Student: Which surface of the target, a bacterial TIR domain-containing protein, does this 67-residue minibinder cover?

The target sequence is: MKPRKGVFLSHSTKDRKFVLSLARTLKGHRIPYWYSATHIAIARQWHDEIGKALKRCDWFLVVLTPDAVKSDWVKRELLFALSDNRYNKRIIPLLLKNCNYSDISWTLPSFQFVDFRNDIEAGFCRLFRLWGIVFKPAPKNLRRKKQKKRGQSR

The starting binder is: LTEKEAALLSAANLLARITREFRRKVRAVRESGYSGAEKERRIAHITRLFGEQTGILLDIFRWIANQ

The predicted pose of the binder on its target:
């Protein structure tokens, strides 16, 4: 149940502040992660790029906000993961803000969400409990310059 | 099943589920107490979302089939 290959972080570029905090938290618990890469939308090539990215991971997180609902790239990533047997039971919606998330995929309401709206630390605790990992909060302003590239993909 | 066949079946099953949700949502609006104008707006929105989801999924299906 614990991530072995890595966690794919599907998100709108407008939610970068939260996503950086999420990535820092995953790194602090030795969980590899890969950012959603925003690519130039060449219709014939987007499948290859998402498919390659999903091969590097074994868990898929989608950050749900109004901006994510409007993102064609988030919709493509999520529908690709939903159609991929490797991600069966390995897709976790992270509810960061109130939004019409069923507009991304009508299958999302049947998922168990992790709620971050009112308590970010409770959200992390819930998420890590799904993996059987004890969540340990880190100081927010602590940075390690040598770790910037680890587990990231564009 | 081969890996390709499993992927095609998974995509087909997702499409079938999305189609069932479309029919359920349209029926719910038709059976609602909304005004006729509001029903038209809601069905147009549901239809647009259905087209978006199915369009992406059909593109994925074709991509898998060509692998």
């Amino acid at each position: 149940m614990k991530p072995r290959k890595g966690v794919f972080l599907s998100h709108s570029t407008k939610d970068r502040k939260f996503v950086l905090s999420l990535a820092r938290t995953l790194k602090g618990h030795r969980i590899p992660y890969w950012y959603s890469a925003t690519h130039i939308a060449i219709a014939r090539q987007w499948h290859d790029e998402i498919g390659k990215a999903l091969k590097r991971c074994d868990w898929f997180l989608v950050v749900l906000t109004p901006d994510a609902v409007k993102s064609d790239w988030v919709k493509r990533e999520l529908l690709f993961a939903l159609s991929d047997n490797r991600y069966n039971k390995r897709i976790i919606p992270l509810l960061l803000k109130n939004c019409n998330y069923s507009d991304i995929s009508w299958t999302l309401p049947s998922f168990q969400f992790v709620d971050f709206r009112n308590d970010i630390e409770a959200g992390f605790c819930r998420l890590f409990r799904l993996w059987g990992i004890v969540f340990k909060p880190a100081p927010k302003n602590l940075r390690r310059k040598k770790q910037k590239k680890r587990g990231q993909s564009r | 099943l081969t890996e390709k066949e499993a992927a095609l079946l998974s995509a087909a099953n997702l499409l079938a589920r999305i189609t069932r949700e479309f029919r359920r949502k349209v029926r719910a609006v038709r059976e609602s107490g909304y005004s006729g104008a509001e029903k038209e707006r809601r069905i147009a929105h549901i239809t647009r979302l259905f087209g978006e989801q199915t369009g992406i999924l059909l593109d994925i299906f074709r991509w898998i089939a060509n692998q």

Tutor: Its two helices lie across the target's helical stretches around His47 and Leu79, and the loops carrying Asn85 and Trp106. Every structure and binding effect described here is computed, not measured. Each step is compared with the parent sequence, the best design so far, and only advantageous steps are carried forward.

Student: What does L57F do?

Tutor: It is predicted to be severely damaging. Leu57, on binder helix 2, only grazes the target's Ser83. Phenylalanine finds no lasting contact, and the binder's Ile56 loses target Lys75, suggesting that the ring is too bulky here.

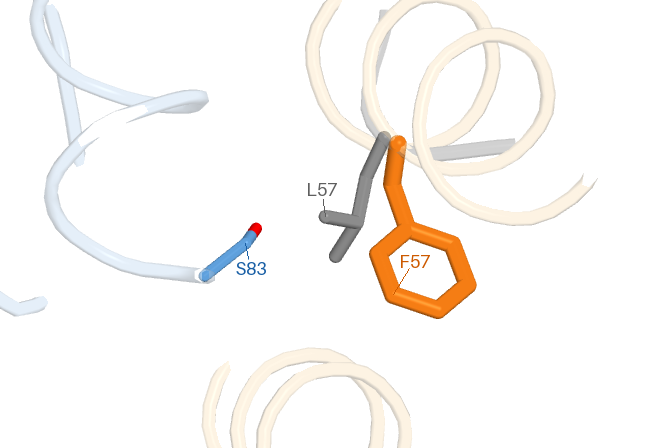
L57F beside target Ser83, with the old side chain gray, the new one orange and target residues blue. In every panel, a dashed line is a polar contact in that particular model; some don't hold up in repeat predictions, and the text doesn't count them.

Student: And K25D?

Tutor: This is also predicted to be severely damaging. Lys25, on binder helix 1, rests against the target's Trp106, whereas the variant has no reliable placement. Aspartate probably lacks the carbon chain to cover that ring and brings a negative charge close to it.

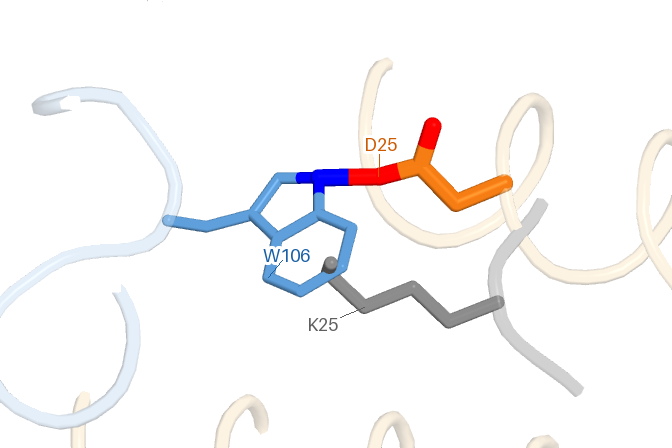
K25D beside target Trp106.

Student: How does R17N fare?

Tutor: It is predicted to be tolerated, with little change. The binder's Arg17 leans on target Thr107, which the shorter asparagine scarcely reaches, so that contact seems to contribute little.

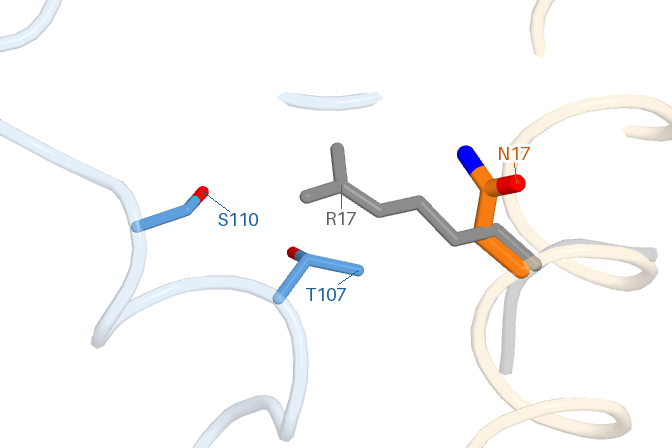
R17N with target Thr107 and Ser110.

Student: What about F50W?

Tutor: The swap is predicted to be tolerated, without gain. Either ring lies against the target's Trp106, although the binder's Gln53 stops packing there. The larger ring may simply trade one contact for another.

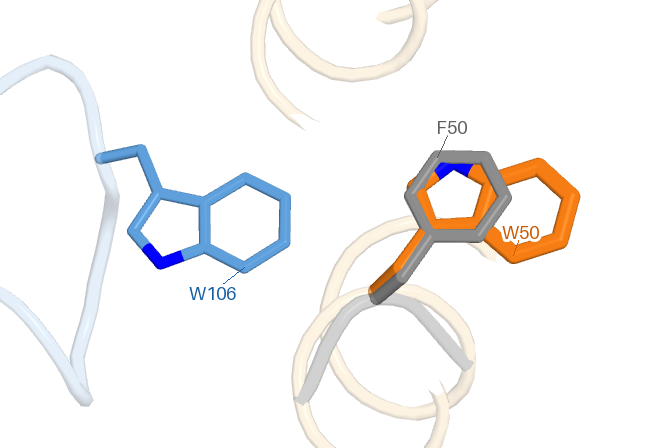
F50W next to target Trp106.

Student: What happens with A11R?

Tutor: This edit is predicted to be advantageous and enters the parent sequence. Alanine on helix 1 hardly reaches the target's Ser83. Arginine lies against it, hydrogen-bonding to its side chain and to the target backbone at Phe80 and Ser83. Its length and hydrogen-bond donors likely explain the benefit, though packing along binder helix 2 also shifts.

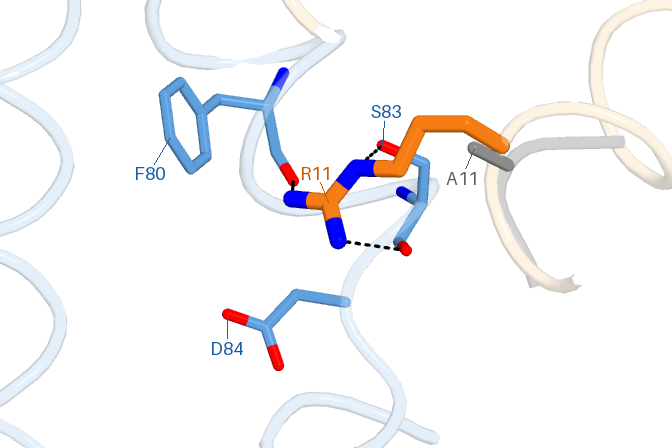
A11R with target Phe80, Ser83 and Asp84.

Student: And L14K?

Tutor: Lysine here is predicted to be strongly damaging. The binder's Leu14 sits against target Leu82 and Ser83, and the variant cannot be placed with confidence. Burying a charge in this partly nonpolar patch is probably costly.

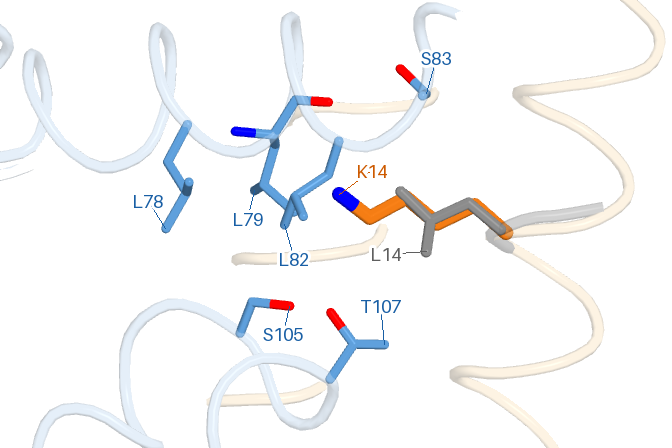
L14K, laid onto the parent's pose, near target Leu79, Leu82, Ser83 and Thr107.

Student: What does K25R+L58G give?

Tutor: The pair is predicted to be severely damaging. In the parent, Lys25 touches target Trp106 while Leu58 has no stable target contact; the variant yields no dependable complex. Glycine may destabilize helix 2, but its effect cannot be separated from the arginine's.

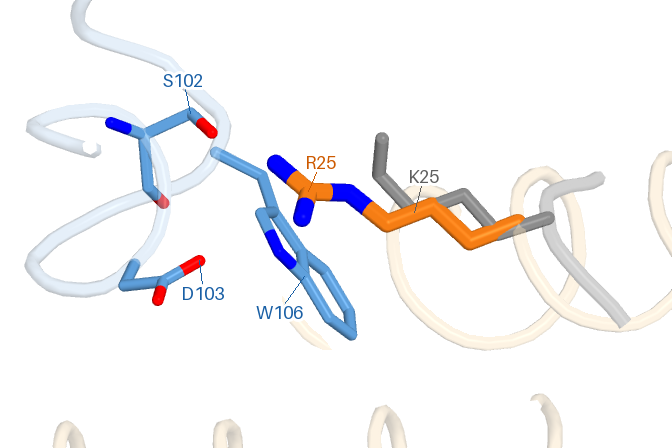
K25R, superimposed on the parent's pose, near target Ser102, Asp103 and Trp106.

Student: How about L49Y?

Tutor: It is predicted to be damaging. Tyrosine keeps leucine's packing against target Asp103 and Trp106 and adds hydrogen bonds to the backbone from Asp103 to Ser105. However, the binder's Ser10 and Arg11 lose their bonds to the target backbone. Accommodating the ring on helix 2 may pull helix 1 out of position.

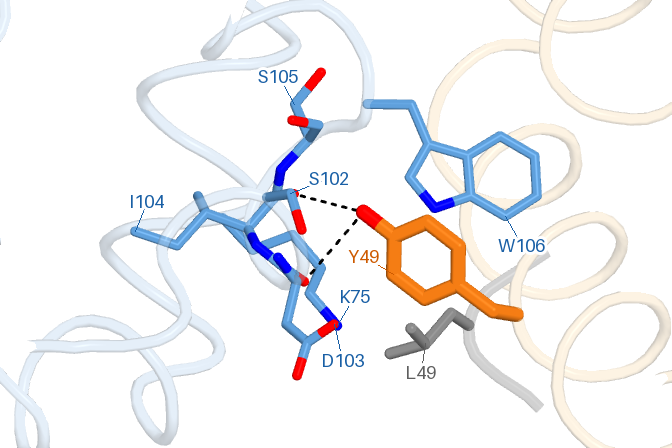
L49Y with target Asp103, Ile104, Ser105 and Trp106.

Student: What comes of R11A+W63Y?

Tutor: Together they are predicted to be damaging. Alanine gives up arginine's hydrogen bonds to target Phe80 and Ser83. Tyrosine, near the end of helix 2, still covers target His47, Asp48 and Phe80 but lacks tryptophan's bond to Asp48. Undoing A11R plausibly hurts, though this step isolates neither edit.

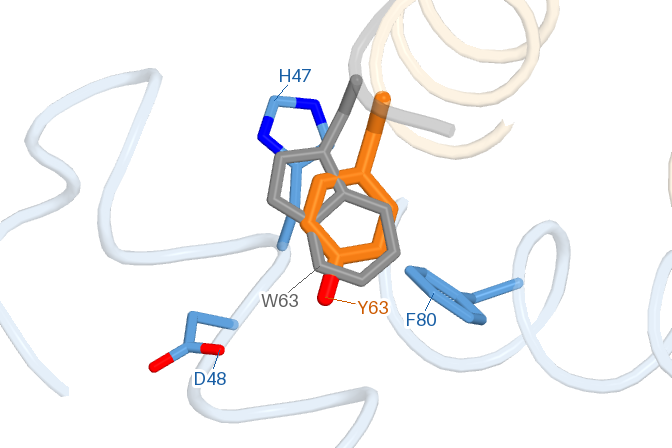
W63Y against target His47, Asp48 and Phe80.

Student: And T54S+L57V?

Tutor: This step is predicted to be advantageous, so both edits join the parent sequence. Neither threonine nor serine at binder position 54 holds a target contact, and valine touches target Leu79 as leucine does. The binder's Gln53 gains a hydrogen bond to the backbone of target Asp103. Smaller side chains may let helix 2 settle better, but either edit could be responsible.

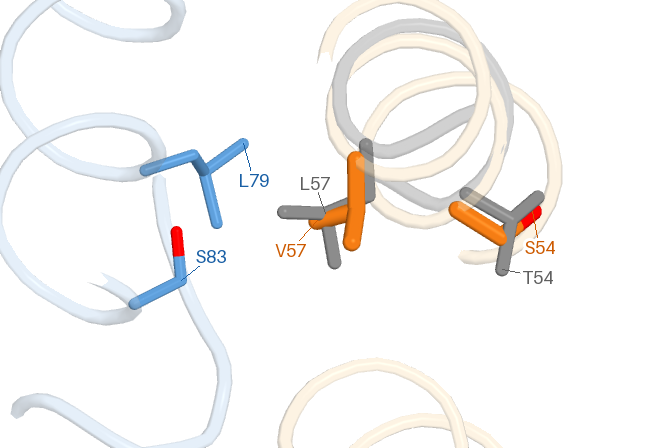
T54S+L57V near target Leu79 and Ser83.

Student: What is the effect of I46R?

Tutor: It is predicted to be damaging. Both side chains reach from helix 2 to the target's Trp106, so the contacts do not explain the result. A compact nonpolar group may suit this spot better than a flexible, charged one.

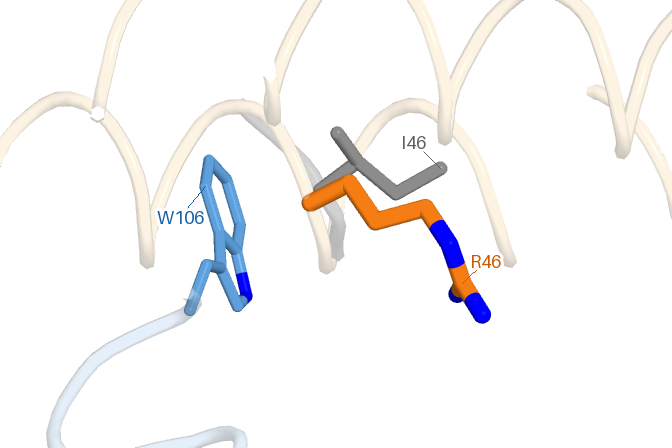
I46R beside target Trp106.

Student: How does L14Y turn out?

Tutor: Tyrosine is predicted to be advantageous and is kept in the parent sequence. It retains leucine's contacts with target Leu82 and Ser83, extends to Leu79 and Thr107, and hydrogen-bonds to Ser105 and Thr107. A ring tipped with a hydroxyl seems well matched to this nonpolar patch with a polar edge. Elsewhere, the binder's Glu3 gains a salt bridge to target Arg86, while its Ile18 loses target Trp106.

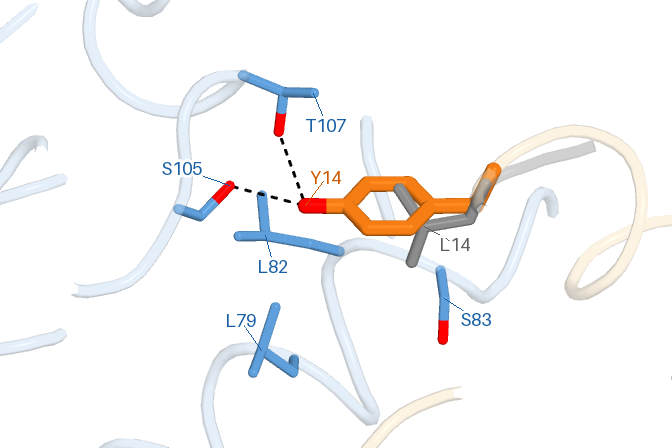
L14Y among target Leu79, Leu82, Ser83, Ser105 and Thr107.

Student: What about K25L?

Tutor: The edit is predicted to be tolerated, leaving the parent sequence as it is. Leucine covers target Trp106 as lysine does, although the binder's Glu3 loses its salt bridge. Set beside K25D, this suggests that a carbon surface matters more here than a positive charge.

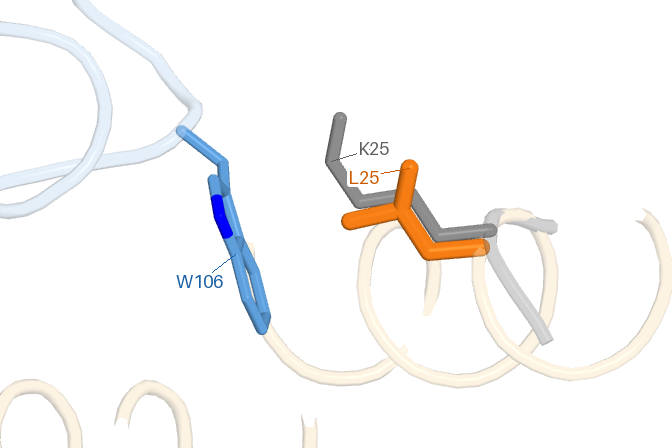
K25L against target Trp106.

Student: And E52D+W63Q?

Tutor: That combination is predicted to be severely damaging. In the parent, Glu52 forms a salt bridge with target Lys75, and Trp63 covers target His47, Asp48 and Phe80. The variant has no trustworthy docked position. The shorter acid, the missing ring or both could be the cause.

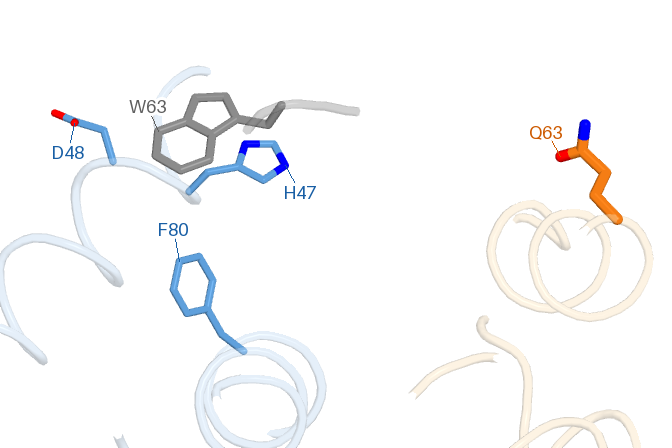
W63Q, laid onto the parent's pose, near target His47, Asp48 and Phe80.

Student: What does W63Y do alone?

Tutor: By itself it is predicted to be tolerated, with no clear difference. Tyrosine loses the target's Phe80 but stays against His47 and Asp48 and hydrogen-bonds to the latter. Either aromatic appears adequate, which points toward R11A as the main cost in R11A+W63Y, although the parent sequence differs.

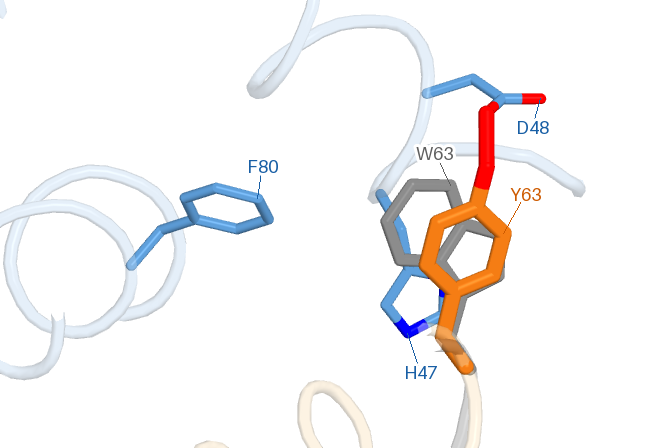
W63Y with target His47, Asp48 and Phe80.

Student: How does S10K fare?

Tutor: It is predicted to be damaging. The binder's Ser10 hydrogen-bonds to the target backbone at Ser83 and Asn85, whereas lysine merely rests on those residues. The salt bridge from binder Glu3 also disappears. New bonds elsewhere, including binder Arg17 to target Ser110, apparently cannot replace a small hydroxyl close to the backbone.

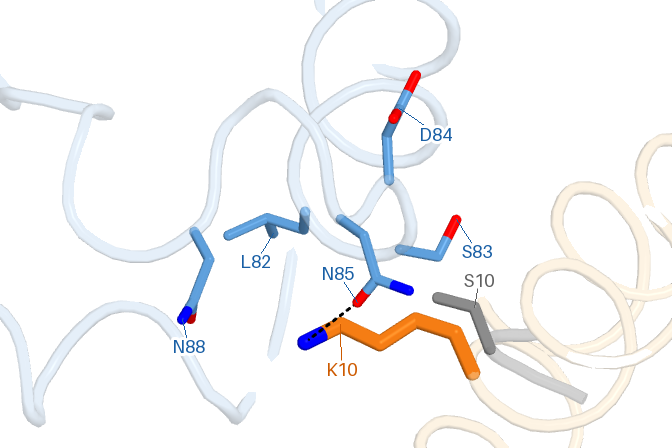
S10K near target Ser83, Asp84 and Asn85.

Student: What happens with Y14V+I46W?

Tutor: These edits are predicted to be strongly damaging. Of tyrosine's target partners, valine keeps only Ser83, and tryptophan just brushes target Asp103 and Trp106, losing isoleucine's packing on that ring. Valine may be too short and tryptophan too large, but their shares of the loss are unknown.

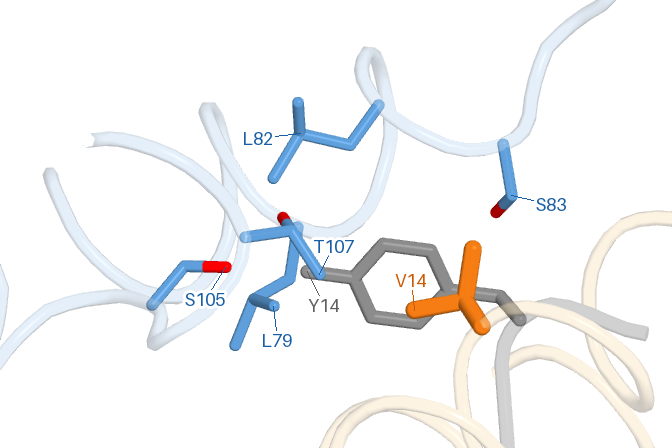
Y14V with target Leu79, Leu82, Ser83, Ser105 and Thr107.

Student: And Y14L+K25R?

Tutor: This pair is predicted to be damaging. Leucine holds target Leu82 and Ser83 but cannot hydrogen-bond to Ser105 or Thr107, while arginine preserves lysine's contact with target Trp106. Reversing L14Y is the likelier cause, although arginine may contribute.

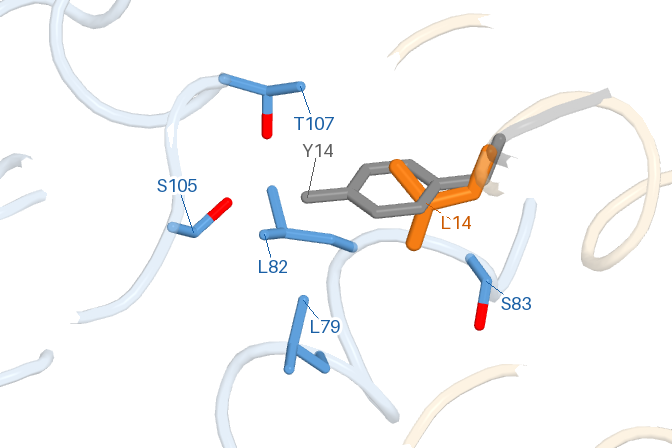
Y14L among target Leu79, Leu82, Ser83, Ser105 and Thr107.

Student: What about R11N+Y14L?

Tutor: The step is predicted to be damaging. Asparagine touches target Ser83 without arginine's hydrogen bonds, and leucine again gives up those to target Ser105 and Thr107. Both edits remove contacts from helix 1, so either could matter.

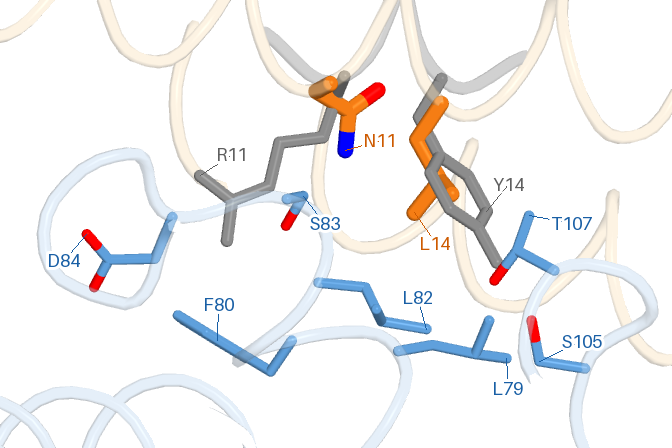
R11N+Y14L with target Phe80, Leu82, Ser83, Ser105 and Thr107.

Student: Which design is best overall?

Tutor: The one carrying A11R+L14Y+T54S+L57V. It is predicted to bind far better than the starting design, and its interface is modelled with confidence.

Its sequence is: LTEKEAALLSRANYLARITREFRRKVRAVRESGYSGAEKERRIAHITRLFGEQSGIVLDIFRWIANQ

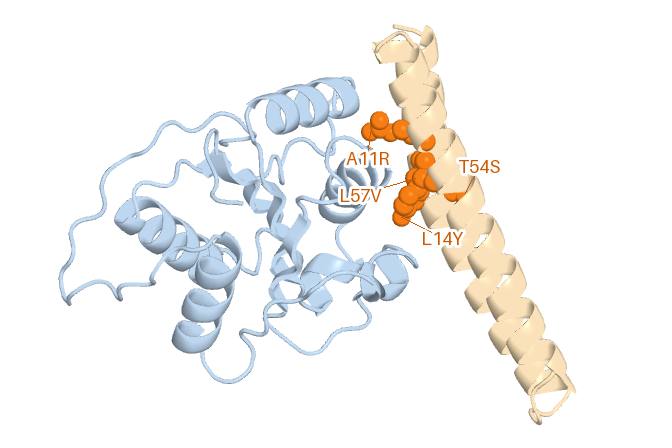
The final complex, with the target pale blue, the binder pale orange and side chains that differ from the start as orange spheres.

Student: What does this target want from a binder?

Tutor: On binder helix 1, the predictions favor a small hydroxyl at position 10 and a long hydrogen-bond donor, arginine, at 11, both near target Ser83. They favor tyrosine at 14, spanning from the target's Leu79 and Leu82 to its Ser105 and Thr107.

Around target Trp106, they favor carbon-rich side chains: lysine or leucine at binder position 25, isoleucine at 46, leucine at 49 and an aromatic at 50. Further along helix 2, they favor Ser54 with Val57, and tryptophan or tyrosine at 63. The binder's Glu52 salt bridge and Gln53 bond to the target backbone persist in the final design, though neither position is edited alone.

The predictions argue against lysine at binder positions 10 or 14, aspartate at 25, arginine at 46, tyrosine at 49 and phenylalanine at 57. Extra bulk or hydrogen bonds appear to help only where both helices can stay seated on the target.